# Interface swaps in a minibinder against a DUF1993 protein

The target was a DUF1993 domain-containing protein from *Chitinimonas taiwanensis*.

Target sequence: MSVDLYSAAVPVLQRYLQQLRQLLAKAASAAQAQGLDEHAVLAARLVPDMFGVAQQAQIAIGFARRACAPLLDMEAELANQPQTSFGTLDAYAAATLHWLAHIDATRFNAAAERPIHSEAGFAQLQLPGQQHVLHYALPNFFFHLSLCYAGLRAQGLPLSKQDFDGLHAYPAGFSFEAKPTT

Starting binder: SSPAEEEMERQLRAVLERQGLGGVPDDIVQEALRELREQMKRLGATGPESADFAVQQFLVKVRRIARERQ

Here is the predicted structure of the unmutated complex.
Amino acid sequence: MSVDLYSAAVPVLQRYLQQLRQLLAKAASAAQAQGLDEHAVLAARLVPDMFGVAQQAQIAIGFARRACAPLLDMEAELANQPQTSFGTLDAYAAATLHWLAHIDATRFNAAAERPIHSEAGFAQLQLPGQQHVLHYALPNFFFHLSLCYAGLRAQGLPLSKQDFDGLHAYPAGFSFEAKPTT
Amino acid sequence: SSPAEEEMERQLRAVLERQGLGGVPDDIVQEALRELREQMKRLGATGPESADFAVQQFLVKVRRIARERQ
Repeated sequence: MSVDLYSAAVPVLQRYLQQLRQLLAKAASAAQAQGLDEHAVLAARLVPDMFGVAQQAQIAIGFARRACAPLLDMEAELANQPQTSFGTLDAYAAATLHWLAHIDATRFNAAAERPIHSEAGFAQLQLPGQQHVLHYALPNFFFHLSLCYAGLRAQGLPLSKQDFDGLHAYPAGFSFEAKPTT
Repeated sequence: SSPAEEEMERQLRAVLERQGLGGVPDDIVQEALRELREQMKRLGATGPESADFAVQQFLVKVRRIARERQ
């Protein structure tokens, strides 16, 4: 049995969008508990010329749509406005999960070898549907998702890889930090 | 306008042509460019990664404005 393109991509996007929602919820709760300003947290940048946390999340959510829409001859319906709060980012992720849930797997798989035209910045790409999904869109989805995680973590929020993937588990109170010797 | 803004506009118009939107009236394109510039200014995005976001947001704005004027 071989893995088809739908099975290799859409459940992965769905899983990590669900995890993004949980990550954002935990980050929002932790930021409030620490007295951190929500907008300052979400505007924070790892380096000055990169997008801040909110835009990294928004772009990641958008790549889930951009991964799929061209294979279905559909518009991605990306958010028109900046998503600048935990609430609006969560709503956008939820709407995108709803949008993904209606993808016809047969139509998606039929596009695996069809040329897909897309814009990557100012570059024009023409890739078979399989490469568009697996070599372009999915890696960029994780690129921005990871930068969102890293940006939130850099704000001092108590996030771990478990919050990113929902797969890693640690015992309560576990730390990799070595204990100092007296 | 600056040479960098003129180059950006040329690139975005080339994208419109590739997306089958070359026939969109210029006043719609100019409104979308104004909205995009304001959005990018508010975001303070100056790095090379902003190009992809800008292109995608431009297309969203062109399509939205065109629909609103129908």

All structures and changes in binding described here were computed, and none was measured.

## L43I and D52P

Together, L43I and D52P were predicted to be very harmful. In binder helix 2, Ile43 kept the leucine's contacts and added target Pro82. In helix 3, Pro52 lost the aspartate's salt bridge to target Arg66 and hydrogen bond to the Gly121 backbone. Proline can also strain a helix, although neither swap was tested alone.

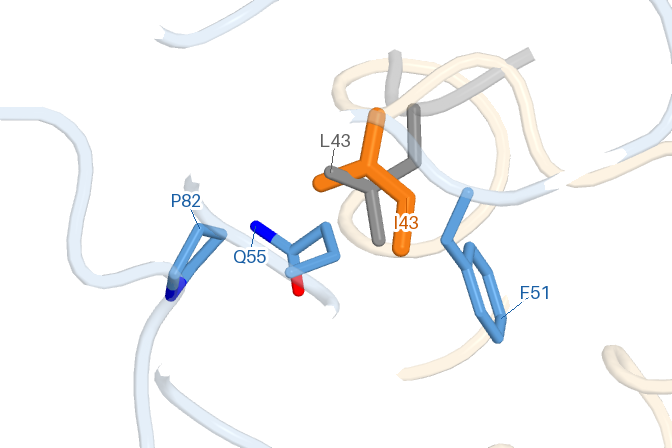
L43I near target Phe51, Gln55 and Pro82, with the old side chain gray, the new one orange and target residues blue. These views use one predicted model apiece and draw its polar contacts as dashes; some don't hold up in repeat predictions, and the text doesn't count them.

## E49D and F53Y

Predicted affinity rose with E49D and F53Y, and this helix 3 mutant became the baseline. Tyr53 preserved the ring's packing against target Phe51 and Ile59 while adding a hydrogen bond to Gln55, a plausible benefit of its hydroxyl. Binder Asp49 remained peripheral, and binder Arg18 gained a hydrogen bond to the target's Phe122 backbone.

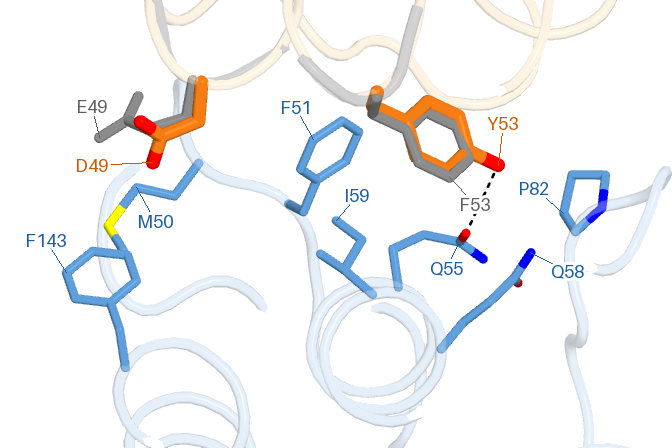
F53Y and E49D with target Phe51, Gln55, Ile59 and Phe143.

## R18N and D52T

The R18N and D52T mutant was far less likely to bind, by the model. Arg18, in helix 1, had formed a salt bridge with target Glu119, as had Asp52 with target Arg66. Removing these charges may explain the result, but the binder could not be placed reliably, leaving its new contacts unknown.

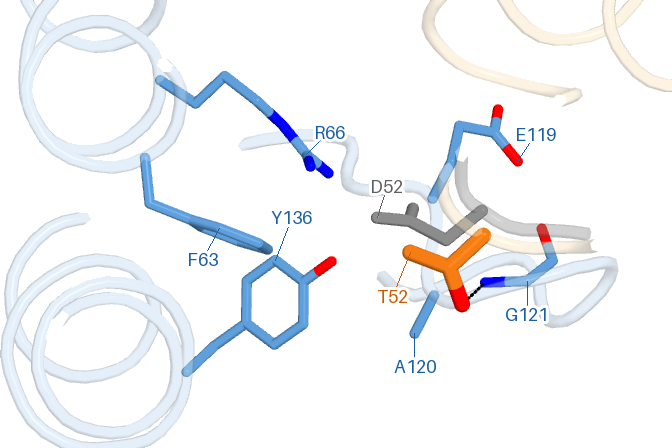
D52T with target Arg66, Glu119 and Gly121.

## Q56E and R67G

With Q56E and R67G, predicted affinity fell sharply. Glu56 gained a salt bridge to target Arg66 but lost the hydrogen bond to the Glu119 backbone, which glutamine's amide can donate and a carboxylate cannot. Farther along helix 3, Gly67 gave up a salt bridge to target Glu75 and may have loosened the helix.

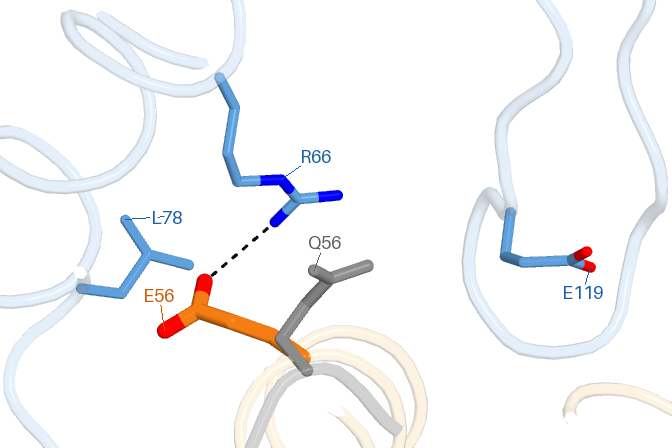
Q56E with target Arg66, Leu78 and Glu119.

## V55Y and V60M

Introducing V55Y and V60M was predicted to do substantial harm. In helix 3, Val55 had rested against target Glu119, Gly121 and Phe122, and Val60 against Leu78 and Asn80. Larger side chains may have crowded this face, though the modelled complex was too uncertain to show it.

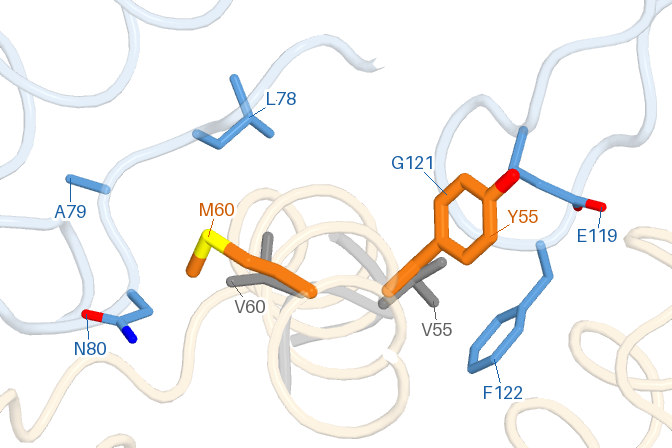
V55Y and V60M with target Leu78, Asn80, Glu119 and Phe122.

## S50F and Q57N

S50F and Q57N lowered predicted affinity. Phe50 added packing against target Met50 and Phe51, but the shorter Asn57 lost the hydrogen bond to the target's Ala79 backbone. In the binder loop, Ala45 left target Phe51 and Gly47 lost its backbone hydrogen bond with target Asp49. The added packing apparently did not compensate.

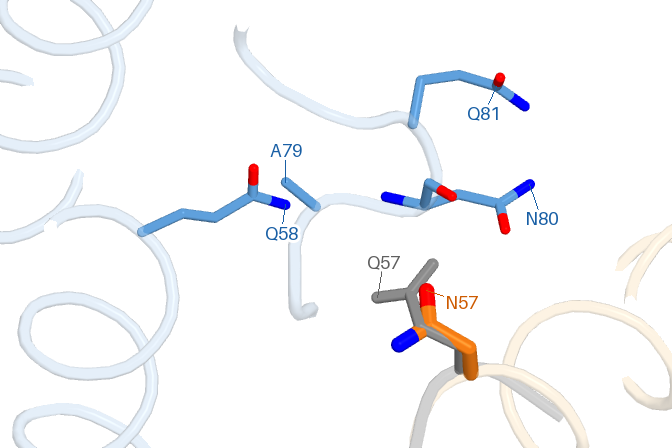
Q57N with target Gln58, Ala79 and Asn80.

## A51K and Y53V

By the model, A51K with Y53V made binding much less likely. Ala51 had sat against target Phe122, while Tyr53 had engaged target Phe51, Ile59 and Gln55. No dependable arrangement emerged, so crowding by the long, charged lysine and loss of the aromatic ring remained only possible explanations.

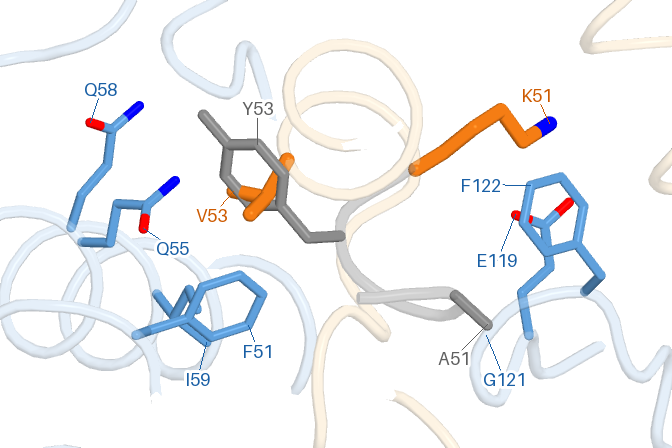
A51K and Y53V with target Phe51, Gln55, Ile59 and Phe122.

## L43A and V60R

The combination of L43A and V60R was predicted to be harmful. Ala43 kept its backbone hydrogen bond to target Arg45 and touched Phe51, but no longer reached Gln55 or Pro82. Arg60 exchanged packing against target Leu78 for a hydrogen bond to its backbone and contact with Glu77. Reduced nonpolar contact at either site could have contributed.

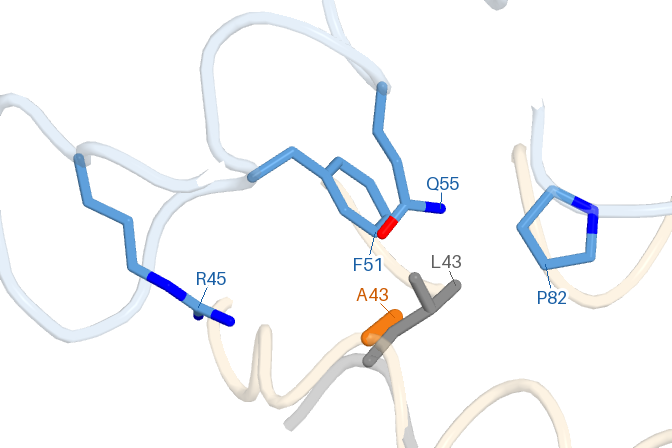
L43A with target Arg45, Phe51, Gln55 and Pro82.

## V15A and S50D

Predicted affinity fell with V15A and S50D. Ala15, in helix 1, still touched target Glu119, and Asp50 settled against target Phe51, so their own contacts offered little explanation. Elsewhere, binder Arg18 and Gly47 lost their hydrogen bonds to the target backbone at Phe122 and Asp49, suggesting a shifted fit.

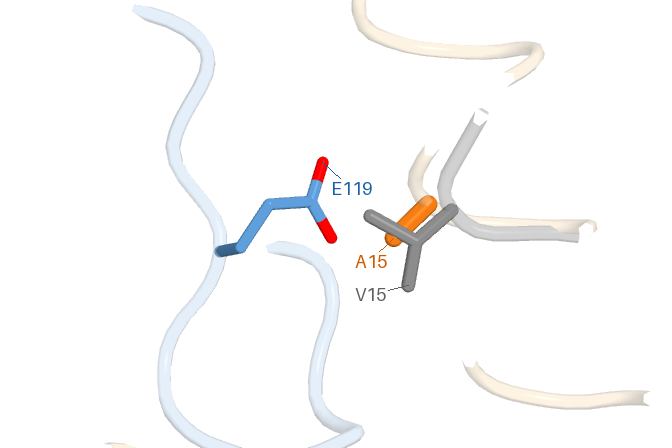
V15A beside target Glu119.

## R18Q and V55L

The swaps R18Q and V55L brought a steep fall in predicted affinity. Gln18 hydrogen-bonded to target His117 but lacked arginine's bonds to Glu119 and Phe122. Leu55 retained contact only with target Glu119, and neighbouring Gln56 lost its bond to that residue's backbone. Both swaps thus appeared to disturb the same stretch of target.

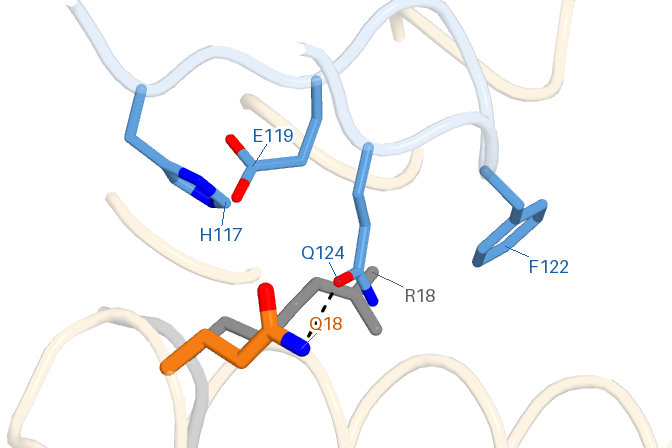
R18Q with target His117, Glu119, Phe122 and Gln124.

## R42Q and Q56N

A mutant carrying R42Q and Q56N was less likely to bind, by the model. In helix 2, Gln42 lost what had been only glancing contact with target Gln81 and Pro82. Asn56 still lay against target Arg66 and Leu78 but missed the hydrogen bond to the Glu119 backbone, perhaps because its amide had less reach.

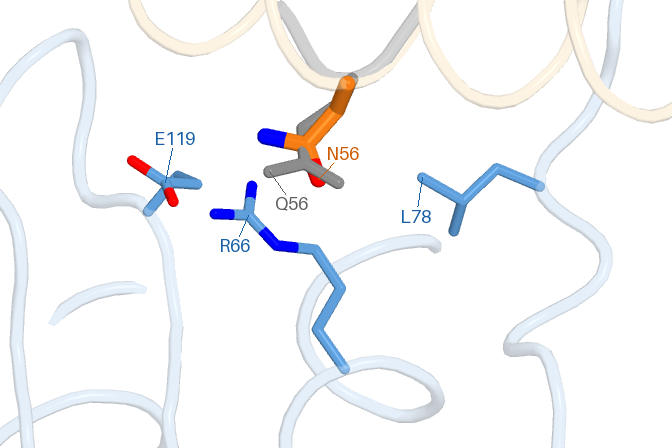
Q56N with target Arg66, Leu78 and Glu119.

## V15N and Q56I

Pairing V15N with Q56I was predicted to be strongly harmful. The polar Asn15 only grazed target Glu119, where valine had packed. Ile56 retained contact with target Arg66 but lost both Leu78 and the bond to the Glu119 backbone. Binder Arg18 also released target Glu119 and Phe122, suggesting that the disruption spread.

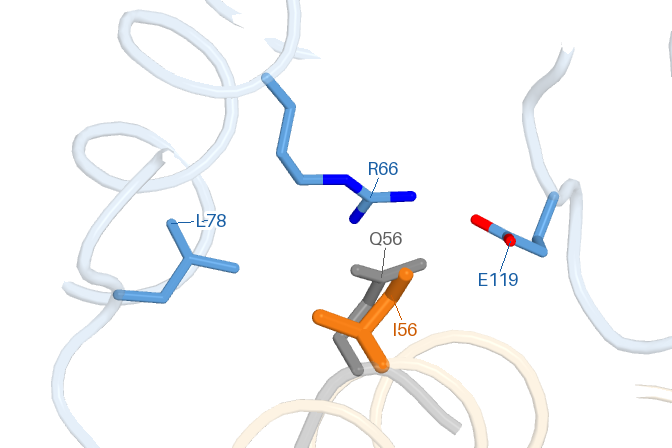
Q56I with target Arg66, Leu78 and Glu119.

## Q19R and Q39E

Q19R and Q39E raised predicted affinity and joined E49D and F53Y in the baseline. In helix 1, Arg19 turned a hydrogen bond with target Glu119 into a salt bridge, taking over that pairing from binder Arg18. In helix 2, Glu39 lay against target Pro82 as glutamine had. A better placed positive charge may have helped, though neither swap was isolated. The gain came despite Tyr53 losing its hydrogen bond to target Gln55.

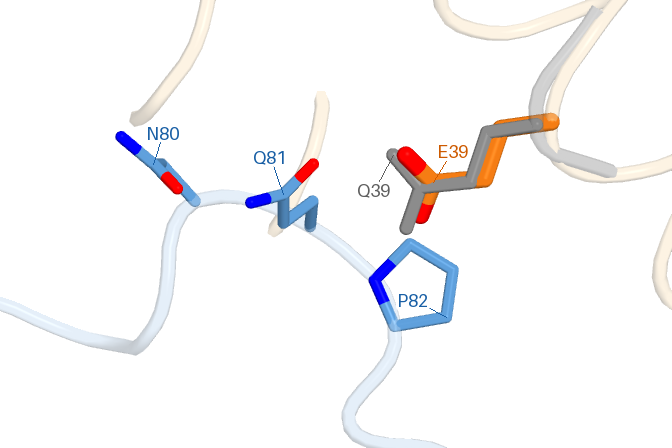
Q39E with target Asn80, Gln81 and Pro82.

## L43F and G44F

Against the new baseline, L43F and G44F made binding less likely, by the model. Both residues, where helix 2 meets the loop, kept their backbone hydrogen bonds to target Arg45, and Phe43 still touched target Gln55 and Pro82. The contacts did not explain the decline; the turn may need glycine's flexibility.

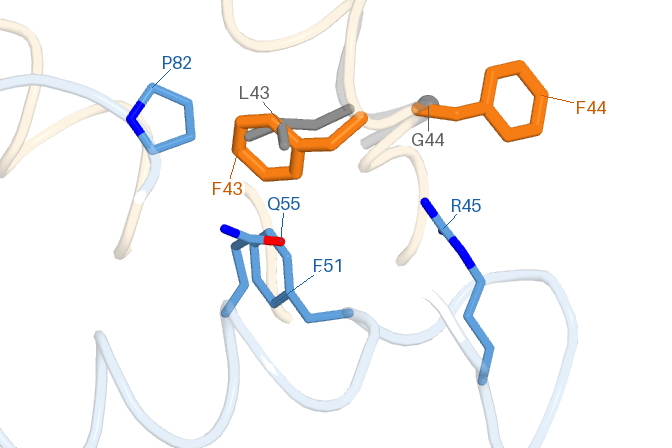
L43F and G44F with target Arg45, Gln55 and Pro82.

## R19N and D49F

Predicted affinity dropped with R19N and D49F. Asn19 offered target Glu119 only a hydrogen bond, although binder Arg18 resumed its salt bridge there. Phe49 packed against target Asp49, Met50 and Phe51, while binder Gly47 lost its backbone bond to target Asp49. As with S50F, an added ring coincided with disturbed loop pairing.

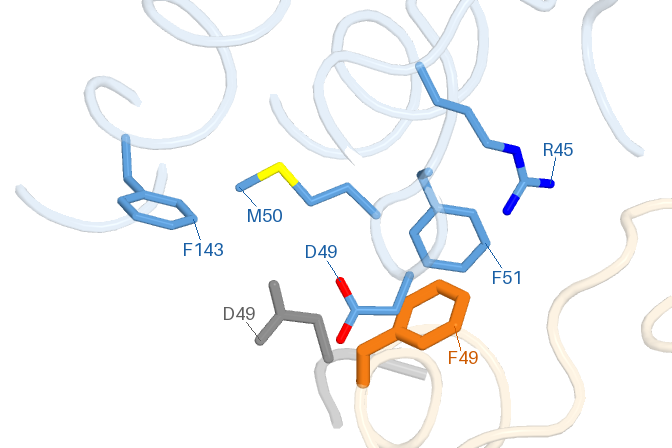
D49F with target Asp49, Met50 and Phe51.

## R42E and L43I

R42E with L43I was predicted to be harmless but no improvement, so the baseline stood. Glu42, like the arginine, only brushed target Pro82. Ile43 preserved the leucine's contacts and added target Phe51. This tolerance suggested that D52P was the main liability in the earlier L43I mutant, although the backgrounds differed.

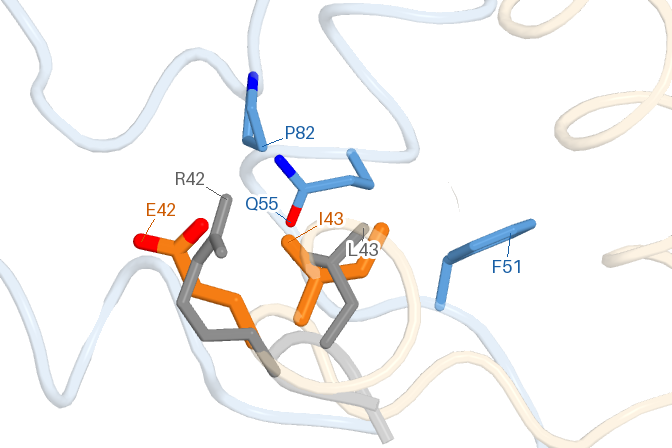
R42E and L43I with target Phe51, Gln55 and Pro82.

## M8F and Y53V

The M8F and Y53V pair was predicted to be harmful. In helix 1, Phe8 made fuller contact with target Phe122 than methionine had, and Val53 still touched target Phe51 and Ile59. No lost contact explained the result, but both mutants carrying Y53V fared poorly, consistent with a ring covering this hydrophobic patch better.

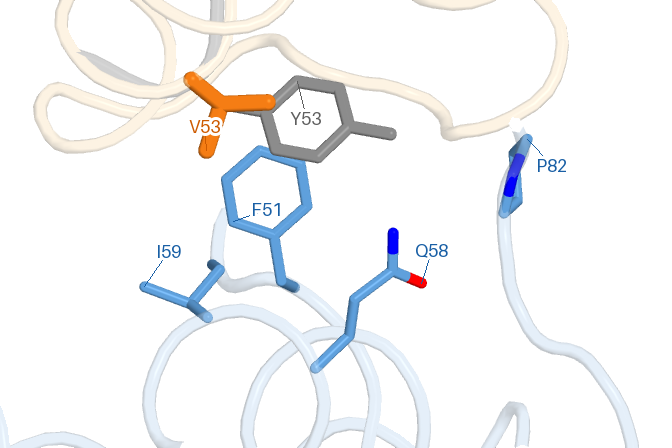
Y53V with target Phe51, Gln58, Ile59 and Pro82.

## Final design: Q19R, Q39E, E49D and F53Y

The best design carried these four swaps and was far more likely to bind than the starting binder, by the model.

Final sequence: SSPAEEEMERQLRAVLERRGLGGVPDDIVQEALRELREEMKRLGATGPDSADYAVQQFLVKVRRIARERQ

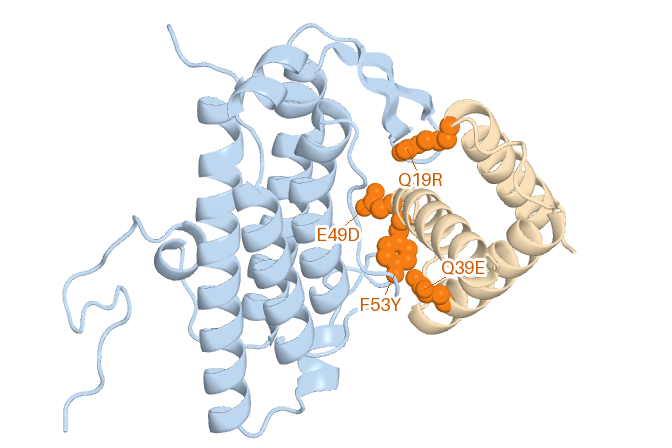
The final complex, with the target pale blue, the binder pale orange and the side chains changed by Q19R, Q39E, E49D and F53Y as orange spheres.

Because the swaps came in pairs, preferences at single positions remained inferences. The predictions favored complementary charges, with binder Arg19 facing target Glu119 and binder Asp52 facing target Arg66. Along the target stretch from Glu119 to Gln124, they favored Arg18 for hydrogen bonding and compact nonpolar side chains at binder positions 15, 51 and 55. They also favored an aromatic residue at 53 against target Phe51 and Ile59, leucine or isoleucine at 43 near target Pro82, valine at 60, and glutamine's long, neutral amide at 56 and 57.

By the model, the changes to avoid were removing the charge at binder position 52, enlarging 55, replacing Gln56, and adding rings at 44, 49 or 50, in or beside the loop whose backbone bonded to target Arg45 and Asp49.